An antibody Fv against a Bacteroidales DUF3876 protein

The binder covers a patch of strands and adjoining loops on a DUF3876 domain-containing protein from Bacteroidales. The surface is rich in aromatic side chains, with polar and charged groups among them. All structures and binding effects described here are computed, and none is measured.

The target sequence, which may be one domain of the protein: MKRKNSKPFAAPQLHTHFPMREICGTWESLCGSPGLKIFHDGSRFRLKFIYKQNTAFTVPLCQSWGITFFYFYGMIRIAYDDERDMLLLTTEGEYKRVYD

The starting Fv: VH: DVQLQESGPGLVKPSQSLSLTCTVTGYSITSGYYWNWIRQFPGNELEWMGYISYDGSTSYNPSLKSRISITRDTSKNQFFLQLNPVTTEDTATYYCARVSPFHPGEDYWGQGTLVTVSA VL: DIKMTQSPSLMSASPGEKVTMTCSASSSVGLFYWYQQKPRSSPKPWIYLGSNLFSGVPARFSGSGSGTSYSLTISSMEAEDAATYYCQQLGMTHLTFGAGTKLEIK

Predicted complex (target, then binder):
Amino acid sequence: MKRKNSKPFAAPQLHTHFPMREICGTWESLCGSPGLKIFHDGSRFRLKFIYKQNTAFTVPLCQSWGITFFYFYGMIRIAYDDERDMLLLTTEGEYKRVYD
Amino acid sequence: DVQLQESGPGLVKPSQSLSLTCTVTGYSITSGYYWNWIRQFPGNELEWMGYISYDGSTSYNPSLKSRISITRDTSKNQFFLQLNPVTTEDTATYYCARVSPFHPGEDYWGQGTLVTVSA
Amino acid sequence: DIKMTQSPSLMSASPGEKVTMTCSASSSVGLFYWYQQKPRSSPKPWIYLGSNLFSGVPARFSGSGSGTSYSLTISSMEAEDAATYYCQQLGMTHLTFGAGTKLEIK
Repeated sequence: MKRKNSKPFAAPQLHTHFPMREICGTWESLCGSPGLKIFHDGSRFRLKFIYKQNTAFTVPLCQSWGITFFYFYGMIRIAYDDERDMLLLTTEGEYKRVYD
Repeated sequence: DVQLQESGPGLVKPSQSLSLTCTVTGYSITSGYYWNWIRQFPGNELEWMGYISYDGSTSYNPSLKSRISITRDTSKNQFFLQLNPVTTEDTATYYCARVSPFHPGEDYWGQGTLVTVSA
Repeated sequence: DIKMTQSPSLMSASPGEKVTMTCSASSSVGLFYWYQQKPRSSPKPWIYLGSNLFSGVPARFSGSGSGTSYSLTISSMEAEDAATYYCQQLGMTHLTFGAGTKLEIK
């Protein structure tokens, strides 16, 4: 059973509203969740799940109500720690950016 | 191990309310995932009815929206189905299931409970 | 709403035969699953993400496909594989099931 409720004792600064271009890129889960690719497709920002290399499922990325979120069988919120360059997804935990 | 078990009356009269309980062991229904009701008609057709999520939000099949309510009791680690009113067309085996969109290998189903709607 | 169409609705195979069944969707699906169901039992998760076997599923099973067209294959039929197989998709807000393929042993 995976636990997703761990946070650093001194929680880093997390932003719930930020320019979505800042989080574009490829992200790897620190908690065993599927990877993410966040990108702009020419008309809007999207989030693509990377399950087992060959599986792709893409959803729109949204901002309203002072939060950043997407719908995937319900609403999933994203917070961004710009000091550590990490994402926090409500139920899936922390993600780090993958660099070349 | 995560286990789900349906319980409730096996016989309901038309125009009355159907109430079922899903008891979950091995995982807290508030810690994650989506807690679903799915039914299977006598002709073997499966129908998704709706869910209650870990945070208490619900989503319902539009065909049932006027009749369905899914609730929970987090202290007992249970979630519930209410369908009101019922007709004979609601006769089915009712399943509860955990759905794990981010972890699709971790879905679990209950054993199912037959509910007959008959005068 | 996505419509899931399984073909054939009924088929038979002898032990050792290769079995293939299909599932078509009216539009591109989200996450794609196969379930196995035997009489008097609940549907059991069988294949997830189109091609990945759940724990305990025999290696003779495989899945393939993407978008709107998916298939389940048994490389060599065994008597225990006789069952009804359902496809299912999980989208942004709901689940949709196919009507099933009943597989019988000859």

Numbering is sequential along each chain. Binder residues are labelled heavy or light, and all others belong to the target. At the start, both chains surround the target's loop residue Tyr73, heavy CDR-H3 reaches toward Phe49, Ile76 and Glu92, and the light chain lies across Tyr51 and Phe57. Each mutant is compared with the parent sequence, meaning the best design so far.

The first mutant has glutamine in place of both heavy Glu106, which has no steady target contact, and light His94, which grazes Tyr73. Predicted affinity is higher, and both substitutions enter the parent sequence. Neither glutamine adds a contact, though heavy Tyr34 now meets Gly74, so the cause is unclear.

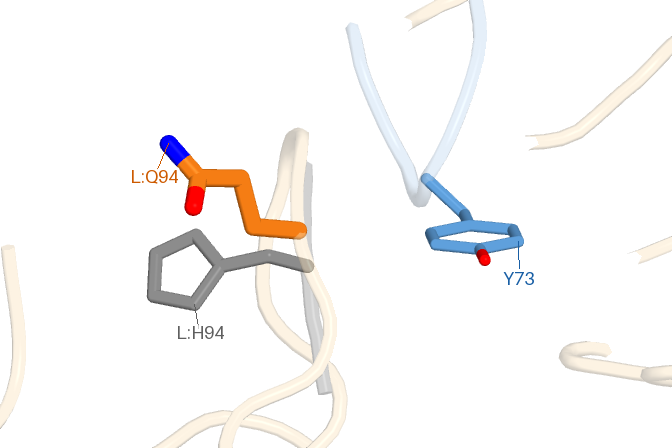
Glutamine in place of light His94 near target Tyr73, with the old side chain gray, the new one orange and target residues blue. Only one of the repeated predictions is pictured each time, with dashes for its possible hydrogen bonds; a bond that most other predictions lack is treated as absent in the text.

Next come alanine in place of heavy Tyr51, a CDR-H2 residue that packs against Tyr73 and hydrogen-bonds to its backbone, and arginine in place of light Tyr48, a framework residue without steady contact. Predicted affinity is far lower, and no reliable pose emerges. Alanine may leave a gap beside Tyr73, although the arginine could also contribute.

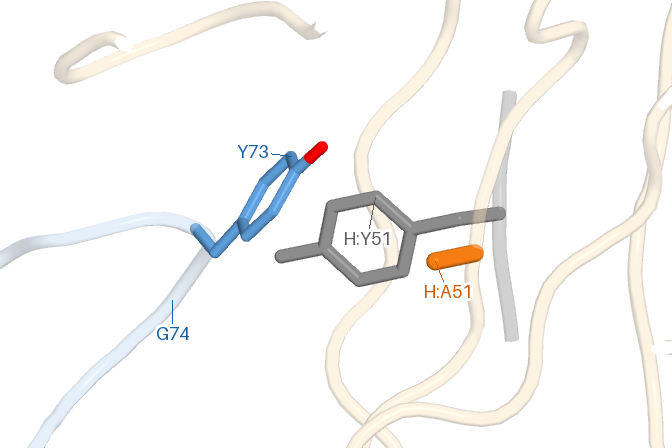
Alanine in place of heavy Tyr51, with target Tyr73 and Gly74.

Another mutant puts methionine in place of heavy Phe102, which sits among Pro34, Phe49, Phe70, Phe72, Ile76 and Glu92. It adds proline in place of light Leu31, which touches Tyr51, Phe57 and Phe72, and isoleucine in place of light Met92, which touches Val59 and Tyr71 and shares a backbone hydrogen bond with Tyr73. The result is lower predicted affinity. The methionine misses Pro34 and Phe70, the proline Tyr51 and the isoleucine Val59, suggesting thinner packing overall.

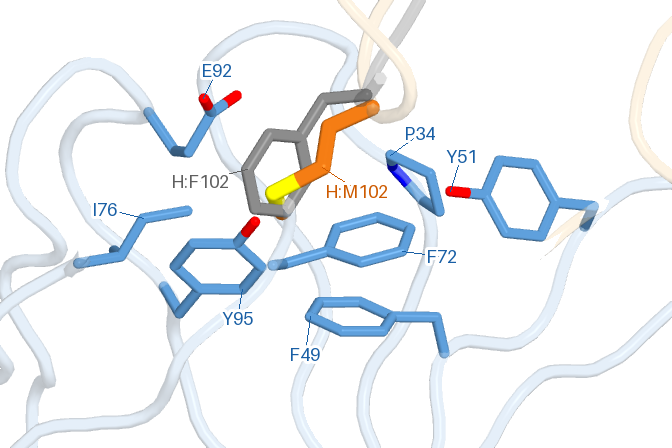
Methionine in place of heavy Phe102, with target Phe49, Phe72, Ile76 and Glu92.

Arginine in place of heavy Tyr51, beside Tyr73, is paired with leucine in place of heavy Phe102, in the hydrophobic pocket around Phe49. Predicted affinity drops sharply. Both keep most of the old contacts, but heavy Pro101 and Pro104 lose Tyr51, and heavy His103 loses its hydrogen bond to Glu92. CDR-H3 appears to sit less well.

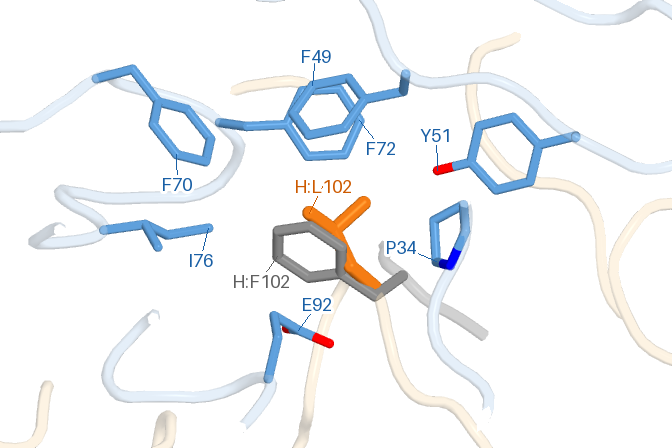
Leucine in place of heavy Phe102, with target Phe49, Phe70, Phe72 and Glu92.

Heavy Pro104 and light Leu31 both rest on target Tyr51. With glycine in place of the proline and serine in place of the leucine, predicted affinity is much lower and the pose is uncertain. Both substitutions remove nonpolar surface from an aromatic patch, and glycine probably loosens the loop too.

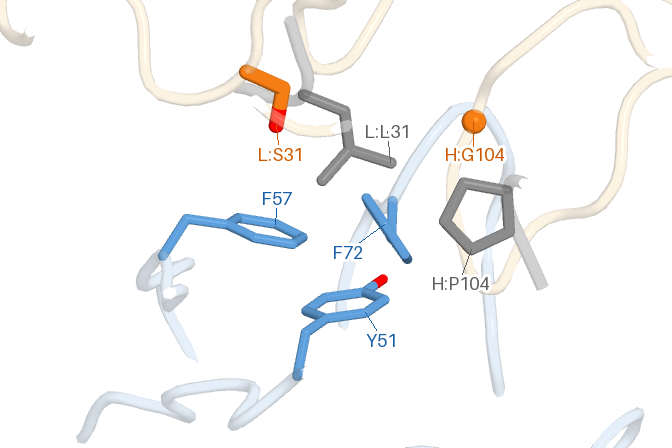
Serine in place of light Leu31 and glycine in place of heavy Pro104, laid onto the parent's pose near target Tyr51, Phe57 and Phe72.

In CDR-L3, alanine goes in place of light Met92, by Val59 and Tyr71, and phenylalanine in place of light Leu95, which flanks Tyr73. Far lower predicted affinity follows, with no dependable pose. Lost packing at one position or crowding at the other could be responsible.

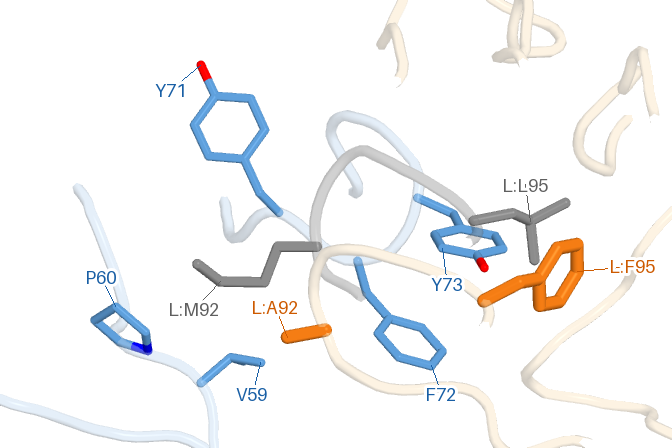
Alanine in place of light Met92 and phenylalanine in place of light Leu95, with target Val59, Tyr71 and Tyr73.

Valine is tried in place of both heavy Tyr51, next to Tyr73, and heavy Phe102, in the Phe49 pocket. Predicted affinity is far lower. Heavy Val51 cannot make the side-chain hydrogen bond, and heavy Val102 no longer touches Pro34, Phe70 or Ile76. Valine seems too short for at least one of these sites.

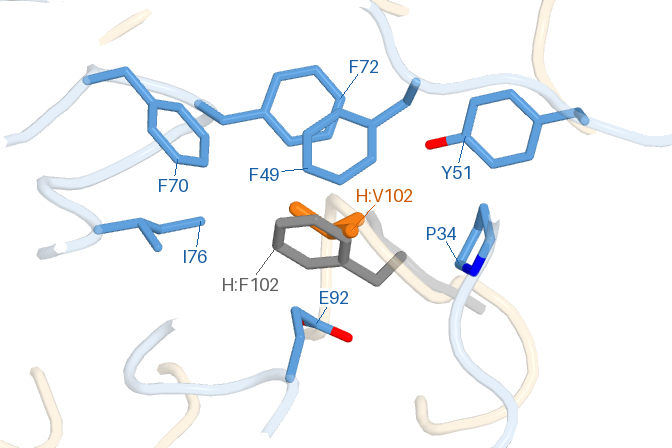
Valine in place of heavy Phe102, with target Phe49, Phe70, Phe72 and Ile76.

Leucine in place of heavy Pro101, which packs against Phe72 and Tyr73 and bonds through its backbone to target Tyr51, accompanies arginine in place of the noncontacting light Tyr48. This lowers predicted affinity greatly. The pose shifts, with the leucine reaching Ile76 and Glu92, the arginine bonding to the Gly32 backbone, and heavy Val99 leaving Tyr73. The proline may help hold CDR-H3 in register.

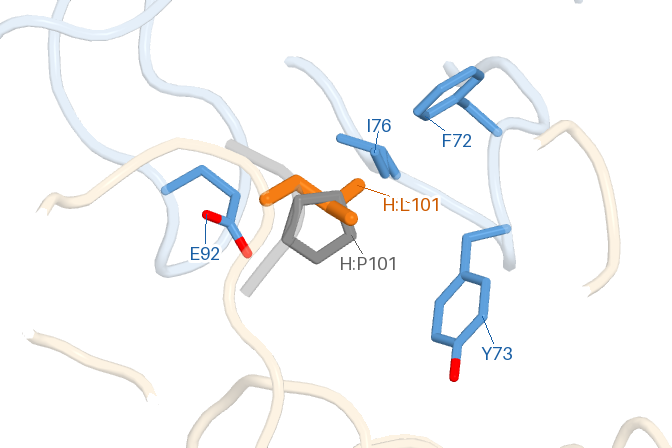
Leucine in place of heavy Pro101, with the old binder laid onto the new pose near target Phe72, Tyr73, Ile76 and Glu92.

The next mutant has phenylalanine in place of heavy Tyr34, which touches Tyr73 and Gly74, histidine in place of heavy Tyr51, which bonds to the Tyr73 backbone, and phenylalanine in place of heavy Tyr54, which touches Thr91. Predicted affinity comes out higher, and all three are carried forward. Heavy Phe34 keeps its packing, heavy His51 hydrogen-bonds to the Tyr73 side chain, and heavy Phe54 extends to Ile76 and Thr90. Rings without hydroxyls may fit more snugly here, but no single substitution can take the credit.

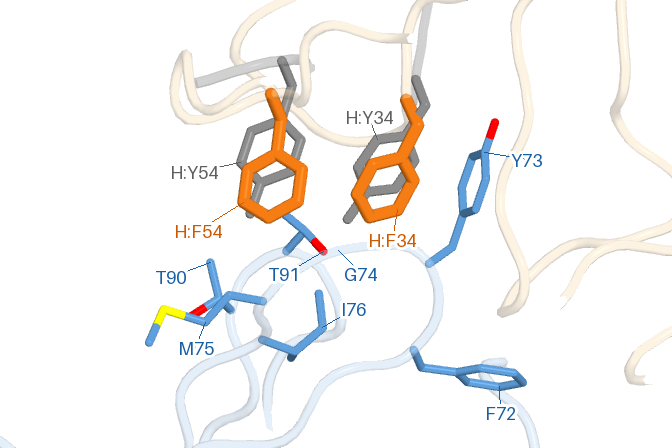
Phenylalanine in place of heavy Tyr34 and Tyr54, with target Tyr73, Gly74, Ile76, Thr90 and Thr91.

Tyrosine returns in place of heavy His51, the partner of Tyr73, along with methionine in place of heavy Phe102 in the pocket. Predicted affinity is lower. The methionine makes broad contact, but the tyrosine bonds to the backbone of Tyr73 again, and heavy Phe54 loses Ile76 and Thr91. The larger ring may disturb CDR-H2.

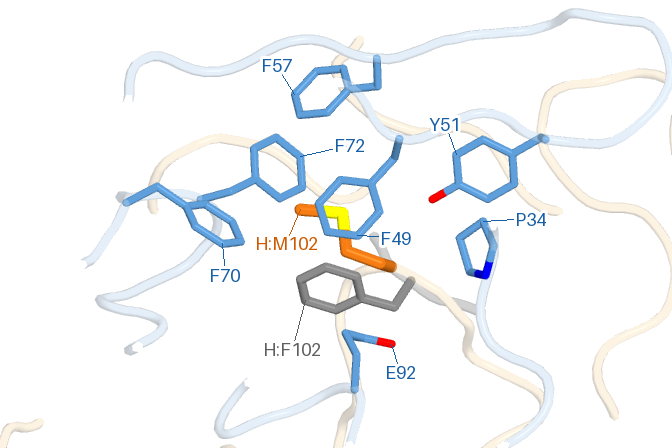
Methionine in place of heavy Phe102, with target Pro34, Phe49, Phe57, Phe70 and Glu92.

Leucine in place of heavy Phe54, which covers Ile76, Thr90 and Thr91, comes with tryptophan in place of heavy Phe102 in the pocket. The pair gives lower predicted affinity. Tryptophan reaches Leu36 and Leu89 and hydrogen-bonds to Glu92, but the leucine keeps only Thr91 and heavy Val99 loses Tyr73. A fuller pocket apparently does not offset losses elsewhere.

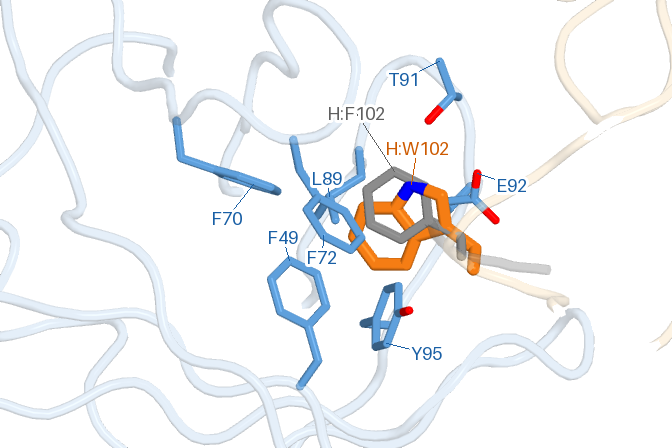
Tryptophan in place of heavy Phe102, with target Phe49, Phe70, Leu89 and Glu92.

Heavy Ser31 skims Thr91, and heavy Val99 packs against Tyr73. With leucine in place of the serine and tryptophan in place of the valine, predicted affinity falls. The leucine gains nothing and the tryptophan makes no steady contact, probably because it is too bulky for the space beside Tyr73.

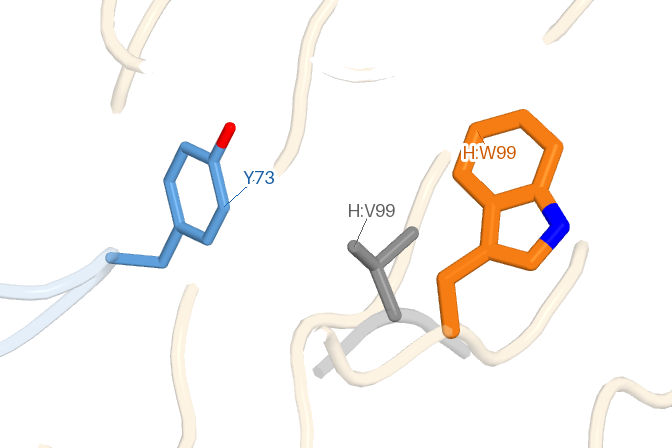
Tryptophan in place of heavy Val99, with target Tyr73.

Methionine in place of heavy Phe102, in the pocket, is now combined with aspartate in place of light Val29, at the fringe of Phe57. Predicted affinity is higher, and the parent sequence takes both. The methionine touches Phe49, Ile76 and Glu92, the aspartate stays peripheral, and light Met92 trades Tyr71 for Phe57. These contacts do not explain the gain, but they and the outcome suggest that the pocket tolerates methionine, and that its earlier partners may have been the problem.

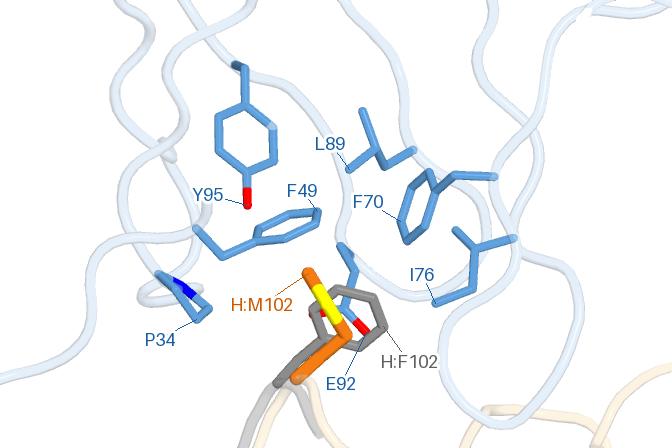
Methionine in place of heavy Phe102, with target Phe49, Ile76 and Glu92.

Proline in place of light Leu31, on Tyr51, Phe57 and Phe72, is tried with isoleucine in place of light Met92, now on Phe57, Val59 and Phe72. Predicted affinity is far lower. The proline loses Tyr51, and the isoleucine retains only the backbone bond to Tyr73. This face likely needs longer nonpolar side chains.

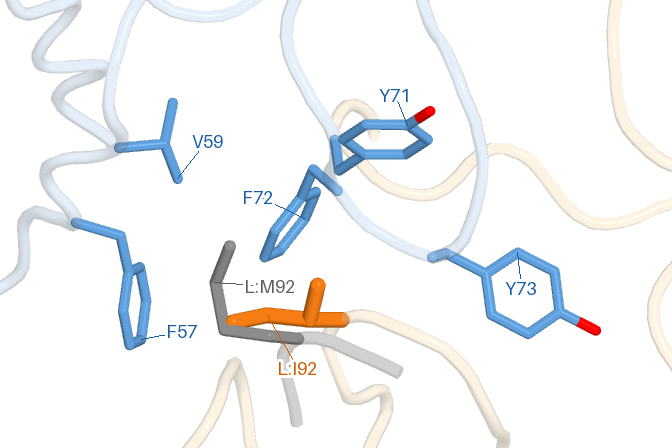
Isoleucine in place of light Met92, with target Phe57, Val59, Phe72 and Tyr73.

Leucine goes in place of light Gly30, at the edge of Phe57, and glycine in place of light Tyr48, which in this parent sequence hydrogen-bonds to Lys52. A large fall in predicted affinity results. The leucine adds no packing and the Lys52 bond disappears. Removing a framework ring may also weaken support for nearby loops.

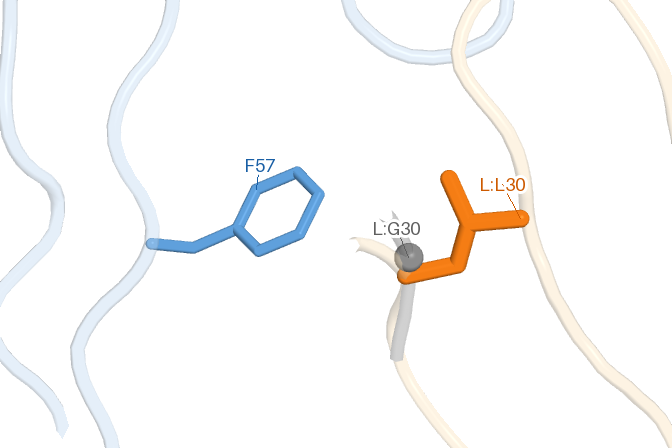
Leucine in place of light Gly30, with target Phe57.

Tyrosine is restored in place of both heavy His51, on Tyr73, and heavy Phe54, on Thr90 and Thr91. Predicted affinity is lower. Heavy Tyr54 hydrogen-bonds to Thr90 and the backbones of Met75 and Arg77, yet CDR-H3 loses contacts with Tyr51 and its bond to Glu92. The new polar contacts may come at that loop's expense.

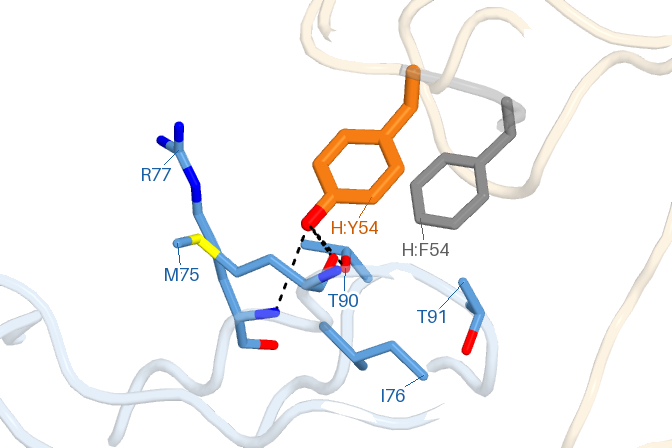
Tyrosine in place of heavy Phe54, with target Met75, Arg77, Thr90 and Thr91.

Tyrosine in place of heavy His51, on Tyr73, is also paired with isoleucine in place of light Met92, on Phe57, Val59 and Phe72. This mutant has lower predicted affinity. The tyrosine's bond moves to the Tyr73 backbone and the isoleucine packs only against Phe57, and either change could account for the loss.

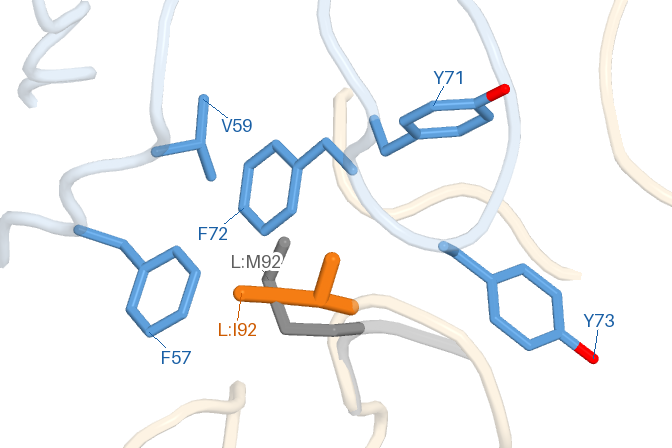
Isoleucine in place of light Met92, with target Phe57, Val59, Phe72 and Tyr73.

Tyrosine then goes in place of heavy Phe34, which touches Tyr73 and Gly74, and of heavy His51, which bonds to Tyr73. Predicted affinity is much lower. Heavy Tyr34 bonds to the backbone of Phe72 and Tyr73, but heavy Tyr51 only packs, and heavy Asn36 and Trp48 lose their hydrogen bonds to Tyr73. Together the tyrosines seem to unseat that ring.

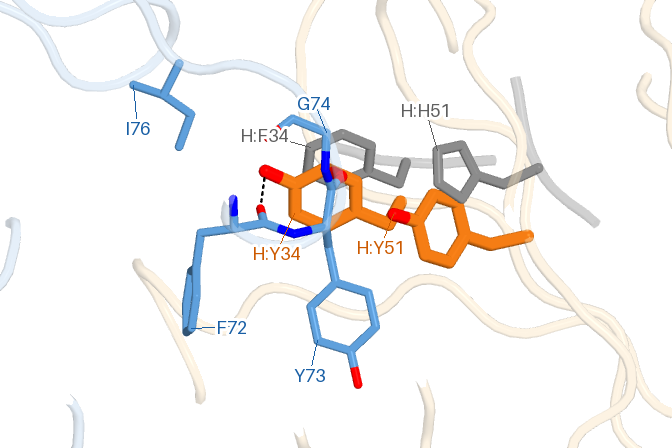
Tyrosine in place of heavy Phe34 and His51, with target Phe72, Tyr73 and Gly74.

The best design carries heavy Phe34, His51, Phe54, Met102 and Gln106 with light Asp29 and Gln94. Its predicted affinity is far higher than that of the starting Fv, and its interface is modelled with confidence.

Its sequence: VH: DVQLQESGPGLVKPSQSLSLTCTVTGYSITSGYFWNWIRQFPGNELEWMGHISFDGSTSYNPSLKSRISITRDTSKNQFFLQLNPVTTEDTATYYCARVSPMHPGQDYWGQGTLVTVSA VL: DIKMTQSPSLMSASPGEKVTMTCSASSSDGLFYWYQQKPRSSPKPWIYLGSNLFSGVPARFSGSGSGTSYSLTISSMEAEDAATYYCQQLGMTQLTFGAGTKLEIK

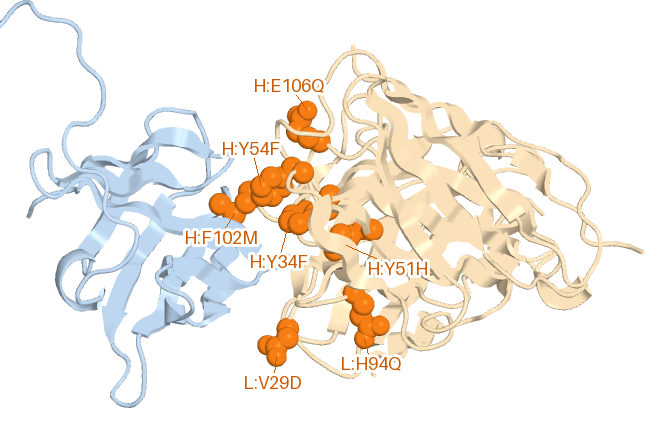
The final complex, with the target pale blue, the binder pale orange and side chains that differ from the start as orange spheres.

Above all, the predictions favor a close-fitting enclosure for target Tyr73. Heavy Asn36, Trp48 and His51 supply hydrogen bonds, heavy Phe34, Val99 and Pro101 and light Leu90 and Leu95 supply nonpolar walls, and light Met92 bonds to its backbone. The face formed by Tyr51, Phe57, Val59 and Phe72 suits long nonpolar side chains such as light Leu31 and Met92, with heavy Pro104 alongside. The Phe49 pocket takes methionine or phenylalanine at heavy 102, while heavy His103 bonds to Glu92, heavy Phe54 covers the threonines and light Tyr48 meets Lys52.

The predictions disfavor added bulk around Tyr73, a return to tyrosine at heavy 51, replacement of the CDR-H3 prolines or light Tyr48, and shorter side chains on the aromatic face. Extra hydrogen bonds at the edge do not appear to repay a disturbed core. Because every mutant combines substitutions, each of these preferences remains an inference.